An isoleucine flanked by lysines stands out on the helical, largely charged surface of the target, an Ead/Ea22-like family protein. The binder is a 126-residue nanobody (VHH), numbered sequentially along its chain. All structures and binding outcomes here are computed predictions, with no measured affinities to support them.

Target sequence: MMTEKELQEIRDRVEKATSGPWKERARNGDFMLIERGLIIAGTKSDLDFIINAREDIPNLLSEIDRLKKALIEIKEILS

Starting nanobody: QVQLVESGGGLVQAGDSLRLSCAASGRTDLLNASGWFRQALGKEREFVAVINLNDGDTYYTDSVKGRFTISRDNAKNTVYLQMNSLKPEDTAVYYCARAFGFYPRRAYRLSEYDYWGQGTQVTVSS

The two are predicted to dock like this:
Amino acid sequence: MMTEKELQEIRDRVEKATSGPWKERARNGDFMLIERGLIIAGTKSDLDFIINAREDIPNLLSEIDRLKKALIEIKEILS
Amino acid sequence: QVQLVESGGGLVQAGDSLRLSCAASGRTDLLNASGWFRQALGKEREFVAVINLNDGDTYYTDSVKGRFTISRDNAKNTVYLQMNSLKPEDTAVYYCARAFGFYPRRAYRLSEYDYWGQGTQVTVSS
């Protein structure tokens, strides 16, 4: 199970990385140029995963916070 | 119910020190960041400082760096703001707040904090 420290390390990486959204500017075989100047080499599936993760990870972090807030409220009701 | 209660405010002279406390109660184990904000009369509530409750990392607004120190005592579920070298422009109602995660670059945003105290008045006279 992920610890709060491990979760915070993910938040830190999201905050420090180049801001999104990351947009594909060009693709040449196994190379993708992202508009912010990042060049990534890999399979099409890997590159698509990476470019979408720039938004997917912050969205998942926000959903985790929403669920944590709901859990707190349920526990307060049951107390 | 998560509750945050500030204390330690008062009337002091310029150059004096005060220590504010924010005692938290309820289910706070998922609330891993705590901040202090202040609101002077006729102004918007503004960021002062934030602390990561897990490792103690801190971030401050520029106008208080070197004068204010945020700290925590996790055993007492309490966060402090030590305010040294107080100036009349520090006069404000001070609010503590809690958030789920520590985001120093976004700490100034009121929307990052889900739980708030009622505030404590600090008045610094010349």
């Amino acid at each position: 199970m992920m610890t709060e420290k491990e979760l915070q390390e993910i938040r830190d990486r999201v905050e420090k990385a180049t801001s999104g959204p990351w947009k594909e500017r060009a693709r040449n075989g196994d190379f993708m140029l992202i508009e912010r100047g990042l060049i990534i080499a890999g399979t099409k599936s890997d590159l698509d995963f990476i470019i979408n993760a720039r938004e997917d990870i912050p969205n998942l972090l926000s959903e985790i916070d929403r669920l944590k807030k709901a859990l707190i409220e349920i526990k307060e009701i049951l107390s | 119910q998560v509750q945050l209660v500030e204390s330690g405010g008062g009337l002091v002279q310029a150059g004096d020190s005060l220590r504010l406390s924010c005692a938290a109660s309820g289910r706070t184990d998922l609330l891993n960041a705590s901040g202090w904000f202040r609101q002077a009369l006729g102004k918007e509530r503004e960021f002062v400082a934030v602390i990561n409750l897990n490792d103690g990392d801190t971030y401050y607004t520029d106008s208080v760096k070197g004068r204010f120190t945020i700290s925590r005592d996790n055993a007492k579920n309490t966060v402090y703001l030590q305010m040294n070298s107080l100036k009349p422009e520090d006069t404000a109602v001070y609010y503590c707040a809690r958030a789920f995660g520590f985001y120093p670059r976004r700490a100034y945003r009121l929307s990052e904090y889900d739980y708030w105290g009622q505030g404590t008045q600090v008045t610094v006279s010349s």

Each variant mutates the baseline, meaning the best design so far, and is compared with it.

## Variant 1: positions 30 and 103

The mutations are p.Leu30Ile in CDR1 and p.Tyr103Ile in CDR3. Leu30 rests against the target's Lys68, and Tyr103 against its Arg11. The pair is predicted to impair binding severely. No reliable pose emerges. Losing a flat ring beside the arginine may matter, but the two mutations cannot be separated.

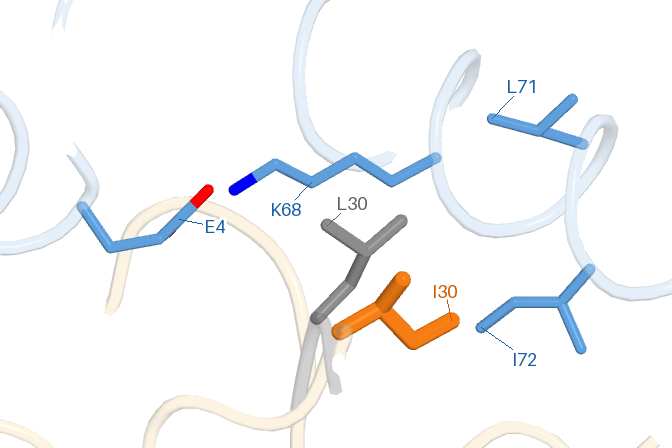
p.Leu30Ile, overlaid on the earlier pose near target Glu4, Lys68, Leu71 and Ile72, with the old side chain gray, the new one orange and target residues blue. Here and below, any dashes link polar atoms that lie close in one sampled model; the text counts only contacts that most of the models share.

## Variant 2: position 27

p.Arg27Trp replaces a CDR1 arginine that lies against target Ile72 and Lys75, close to the lysine's positive charge. The modelled interaction gets stronger, and this becomes the baseline. Trp27 keeps both contacts and adds target Leu71. It probably helps by removing charge repulsion and covering more nonpolar surface.

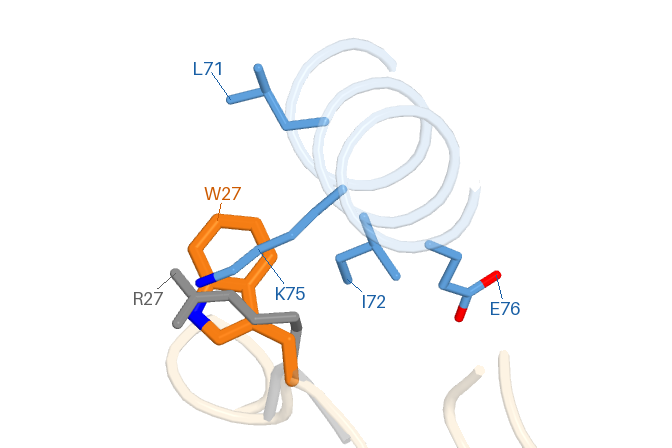
p.Arg27Trp beside target Leu71, Ile72, Lys75 and Glu76.

## Variant 3: positions 99 and 100

p.Ala99Ser and p.Phe100Tyr each add a hydroxyl to CDR3. Ala99 has no consistent target contact, while Phe100 nestles among the target's Asp65, Lys68, Lys69 and Ile72. Together they are predicted to be strongly deleterious. The nanobody cannot be placed with confidence, so contacts offer no explanation.

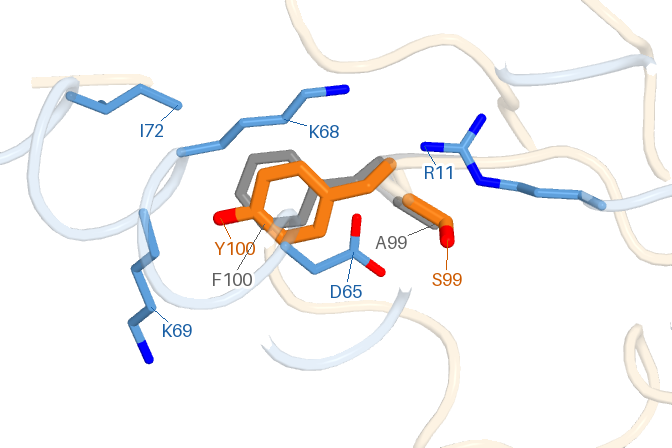
p.Phe100Tyr and p.Ala99Ser with target Arg11, Asp65, Lys68, Lys69 and Ile72.

## Variant 4: positions 32 and 103

p.Asn32Gly removes a CDR1 side chain that hydrogen-bonds to target Glu4, and p.Tyr103Val removes the ring on target Arg11. The modelled interaction becomes far weaker, with no dependable pose. Either loss could be responsible.

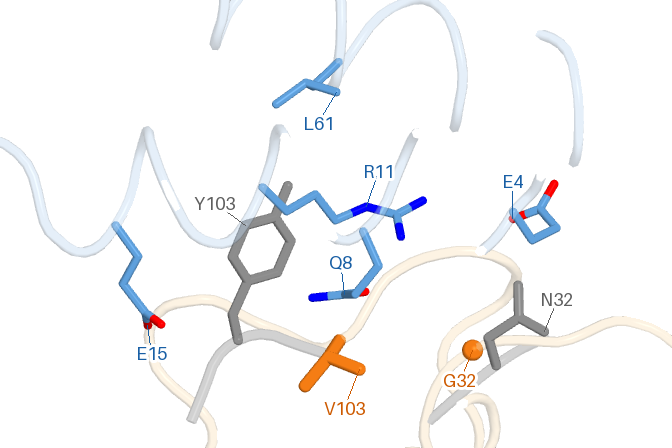
p.Tyr103Val and p.Asn32Gly, overlaid on the earlier pose near target Glu4, Gln8, Arg11, Glu15 and Leu61.

## Variant 5: positions 30 and 102

p.Leu30Trp enlarges the residue touching target Lys68. It comes with p.Phe102Tyr, at a CDR3 position whose backbone hydrogen-bonds to target Gln8. The combination is predicted to be beneficial and is carried forward.

Trp30 reaches the target's Glu4, Lys68, Leu71 and Ile72, and Tyr102 keeps the backbone bond. Meanwhile, binder Trp27 loses target Leu71 and binder Tyr115 loses target Ile72, so Trp30 partly takes over surface already in use. Its wider coverage may explain the gain, though neither mutation is tested alone.

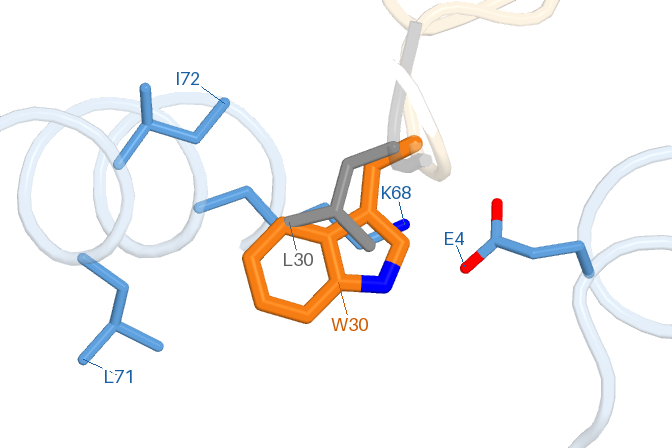
p.Leu30Trp among target Glu4, Lys68, Leu71 and Ile72.

## Variant 6: positions 100, 101 and 103

This variant combines p.Phe100Val, p.Gly101Arg and p.Tyr103Lys. Phe100 occupies the patch from target Asp65 to Ile72, Gly101 grazes target Gln8 and Arg11, and Tyr103 leans on that same arginine. The set is predicted to be very harmful, and no credible pose remains. Plausible causes include the loss of two rings and the arrival of two positive charges near target Arg11.

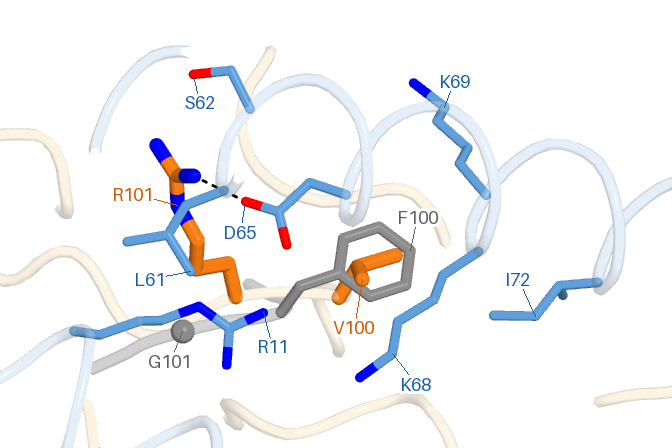
p.Phe100Val and p.Gly101Arg with target Arg11, Leu61, Asp65, Lys68, Lys69 and Ile72.

## Variant 7: position 100

Here p.Phe100Tyr stands alone, altering the ring that meets target Asp65, Lys68, Lys69 and Ile72. It is predicted to impair binding sharply. Tyr100 retains the first three contacts but loses Ile72. The hydroxyl probably fits poorly and shifts the ring off its nonpolar partner, which could also account for variant 3.

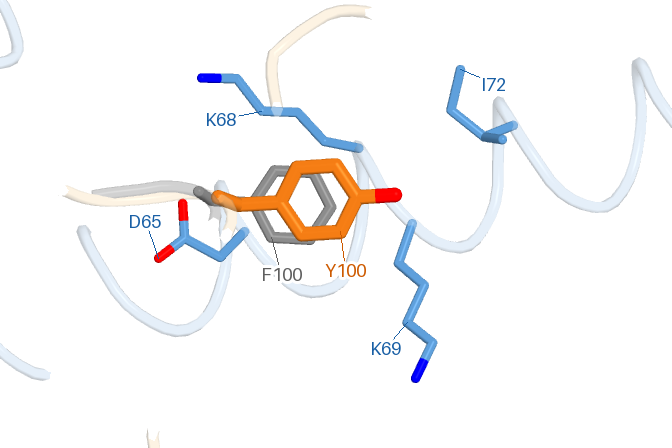
p.Phe100Tyr against target Asp65, Lys68, Lys69 and Ile72.

## Variant 8: positions 30, 55 and 103

p.Trp30Leu restores leucine where tryptophan touches target Glu4, Lys68, Leu71 and Ile72. Alongside it, p.Asp55Ser changes a CDR2 residue with no steady target contact, and p.Tyr103Trp enlarges the ring on target Arg11. The three are predicted to improve binding and form the new baseline.

Trp103 spans the target's Arg11, Val14, Glu15 and Leu61. Leu30 touches only target Lys68, and Ser55 still has no steady partner. Binder Trp27 regains target Leu71, binder Tyr115 regains target Ile72, and binder Asn32 now packs against target Glu4. The indole's reach to nonpolar Val14 and Leu61 is an attractive explanation, but this variant does not isolate it.

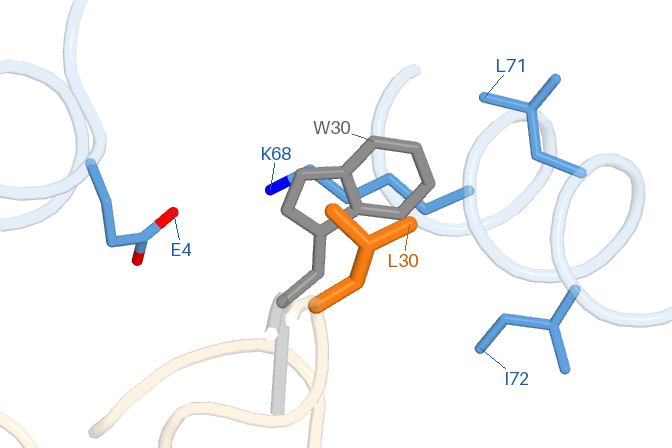
p.Trp30Leu near target Glu4, Lys68, Leu71 and Ile72.

## Variant 9: positions 30, 52 and 115

The mutations are p.Leu30Lys, p.Asn52Ser and p.Tyr115Leu. Leu30 contacts target Lys68, Asn52 in CDR2 just brushes target Gln8, and Tyr115 in CDR3 rests on target Ile72. The modelled interaction gets much weaker, and the pose is uncertain. Repulsion between the new lysine and target Lys68 is one possible cause, and lost packing on target Ile72 is another.

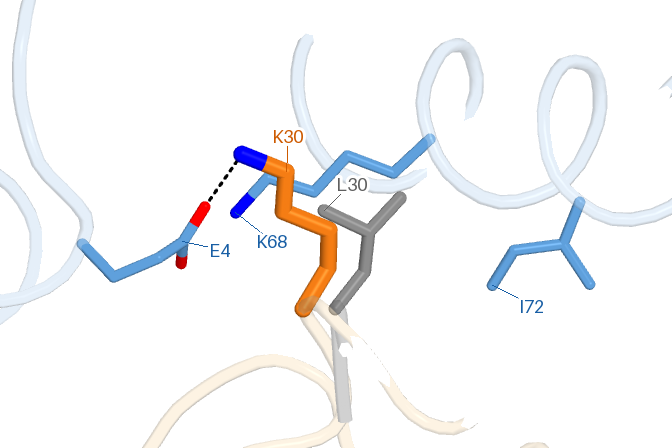
p.Leu30Lys near target Glu4, Lys68 and Ile72.

## Variant 10: position 101

p.Gly101Thr adds a branched side chain where glycine only skims target Gln8 and Arg11. This single mutation is predicted to be highly deleterious, leaving no trustworthy pose. Glycine may be needed because space is tight, or because the loop requires a backbone shape that other residues adopt poorly. A residue with little contact can still matter greatly.

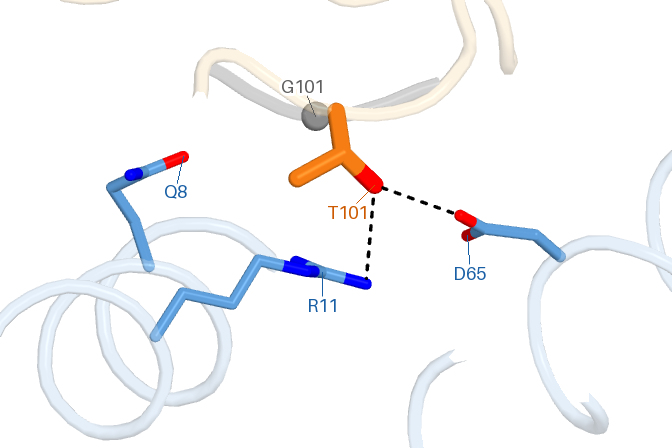
p.Gly101Thr near target Gln8, Arg11 and Asp65.

## Variant 11: positions 27, 102 and 103

p.Trp27Arg, p.Tyr102Phe and p.Trp103Tyr restore three starting residues. In the baseline, Trp27 covers target Leu71, Ile72 and Lys75, the Tyr102 backbone bonds to target Gln8, and Trp103 covers target Arg11, Val14, Glu15 and Leu61. Reverting them is predicted to impair binding greatly.

Arg27 touches only the like-charged target Lys75, Tyr103 touches only target Arg11, and Phe102 preserves the backbone bond. Reduced packing at both tryptophan sites, along with renewed repulsion, probably explains the drop.

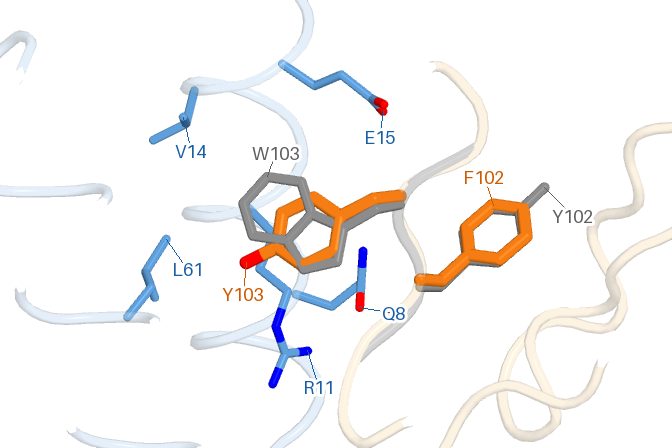
p.Trp103Tyr and p.Tyr102Phe with target Gln8, Arg11, Val14, Glu15 and Leu61.

## Variant 12: positions 103 and 115

p.Trp103Phe shrinks the ring spanning target Arg11, Val14, Glu15 and Leu61, while p.Tyr115Leu replaces the ring on target Ile72. The pair is predicted to be very harmful. No convincing pose is found, perhaps because packing is reduced on two separate patches at once.

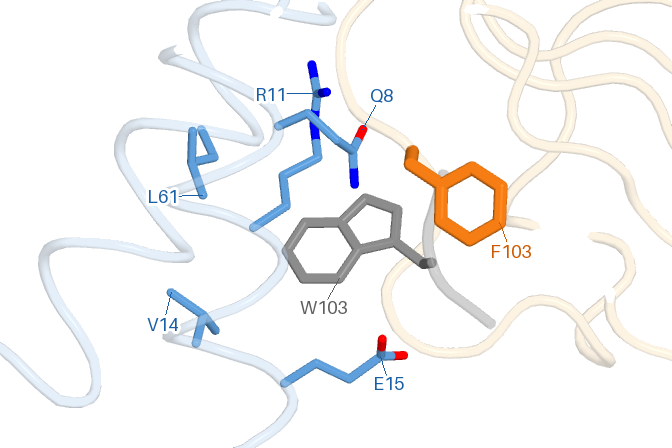
p.Trp103Phe, overlaid on the earlier pose near target Gln8, Arg11, Val14, Glu15 and Leu61.

## Variant 13: positions 30, 102 and 114

p.Leu30Asp, p.Tyr102Leu and p.Asp114Trp alter, respectively, the packing on target Lys68, the residue whose backbone bonds to target Gln8, and a CDR3 salt bridge to target Lys69. The modelled interaction weakens drastically.

Asp30 still touches target Lys68 but sits near the like-charged target Glu4. Leu102 keeps the backbone bond. Trp114 packs on target Lys69, as binder Tyr115 now does, but the salt bridge is gone. Three other binder contacts disappear: Trp27 with target Leu71, Asn32's packing with target Glu4, and Arg106's backbone bond with target Glu15. Poorer charge matching is a likely contributor.

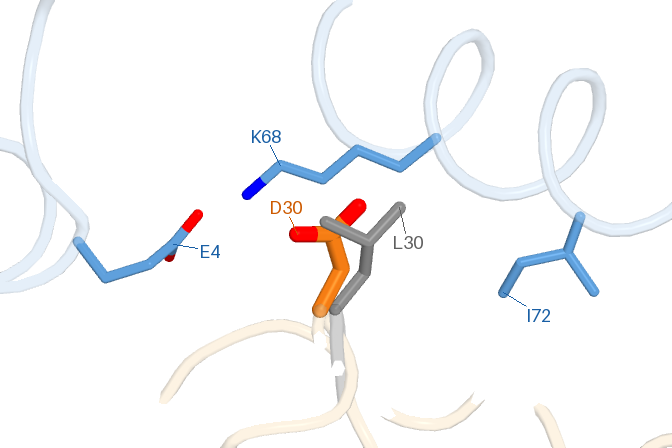
p.Leu30Asp near target Glu4, Lys68 and Ile72.

## Variant 14: positions 27 and 106

p.Trp27Gln replaces the indole on target Leu71, Ile72 and Lys75, and p.Arg106Lys changes a CDR3 residue whose backbone bonds to target Glu15. The result is predicted to be deleterious. Gln27 keeps target Ile72 and Lys75 but misses Leu71, Lys106 has no steady contact, and binder Asn32 stops packing on target Glu4. Since lysine has the same backbone groups as arginine, the lost bond suggests a shift in the loop. Either mutation may contribute.

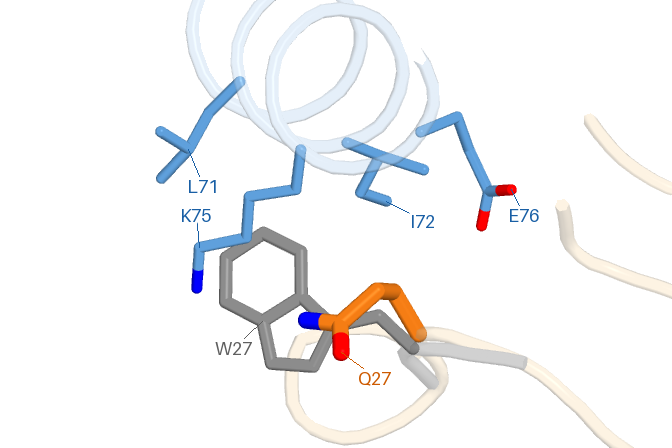
p.Trp27Gln beside target Leu71, Ile72, Lys75 and Glu76.

## Variant 15: positions 101 and 115

p.Gly101Tyr puts a ring where glycine lightly touches target Gln8 and Arg11, and p.Tyr115Lys puts a charge where tyrosine meets target Ile72. Together they are predicted to impair binding severely, with no reliable placement. This fits a need for glycine at 101, although Lys115 may also be unwelcome among the target's lysines.

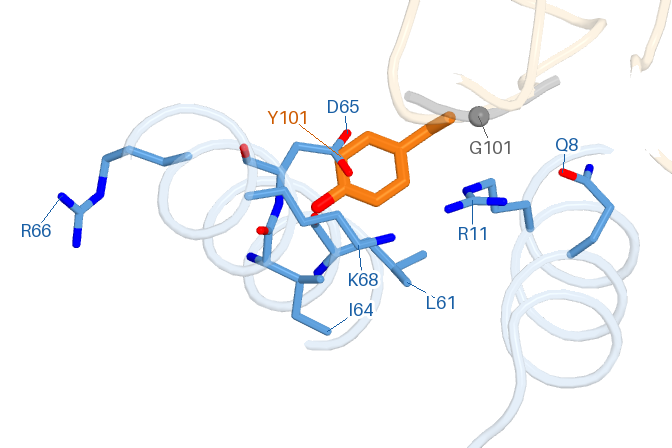
p.Gly101Tyr, overlaid on the earlier pose near target Gln8, Arg11, Leu61, Asp65 and Lys68.

## Variant 16: position 103

p.Trp103Phe alone changes the residue covering target Arg11, Val14, Glu15 and Leu61. The modelled interaction gets far weaker. Phe103 retains only Arg11, and binder Arg106 loses its backbone bond to target Glu15. Like tyrosine, phenylalanine appears too small to span this patch, which supports a major role for Trp103 in variant 8.

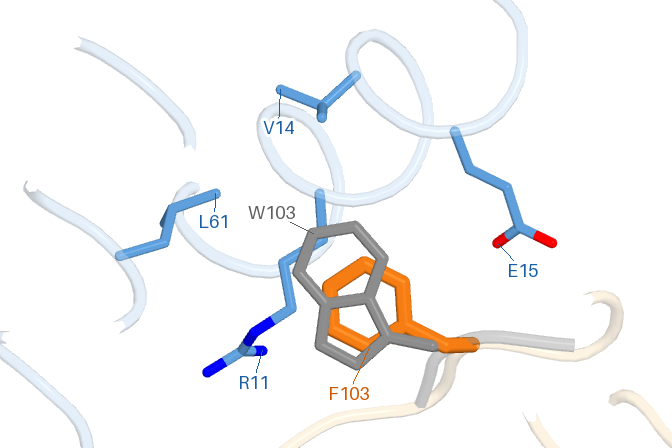
p.Trp103Phe against target Arg11, Val14, Glu15 and Leu61.

## The resulting design

The best design is variant 8, which differs from the start by p.Arg27Trp, p.Asp55Ser, p.Phe102Tyr and p.Tyr103Trp. It is predicted to bind far better than the starting nanobody, and its interface is modelled with confidence.

Final sequence: QVQLVESGGGLVQAGDSLRLSCAASGWTDLLNASGWFRQALGKEREFVAVINLNSGDTYYTDSVKGRFTISRDNAKNTVYLQMNSLKPEDTAVYYCARAFGYWPRRAYRLSEYDYWGQGTQVTVSS

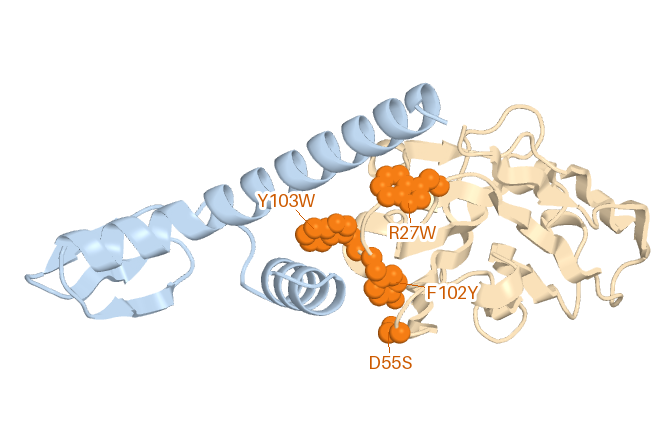
The final complex, with the target pale blue, the binder pale orange and the side chains that differ from the start as orange spheres.

## What the target wants

The predictions favor three aromatic anchors on the binder: Trp27 over target Leu71, Ile72 and Lys75; Phe100 among target Asp65, Lys68, Lys69 and Ile72; and Trp103 across target Arg11, Val14, Glu15 and Leu61. They also favor glycine at 101. Single mutations support all four choices.

The supporting contacts are less directly tested. Binder Leu31 and Tyr115 pack on target Ile72, and binder Leu30 on target Lys68, with tryptophan also workable at 30. Binder Asn32 hydrogen-bonds to target Glu4, and binder Asp114 pairs with target Lys69. The binder's backbone bonds to target Glu76 from residue 2, to target Gln8 from residue 102, and to target Glu15 from residues 105 and 106. The separate value of Ser55 and Tyr102 is unresolved.

The predictions argue against arginine at 27, a hydroxyl on the ring at 100, added bulk at 101 and smaller side chains at 103. More tentatively, since these changes appear only in combinations, they disfavor either charge at 30 and the loss of Asp114 or Tyr115.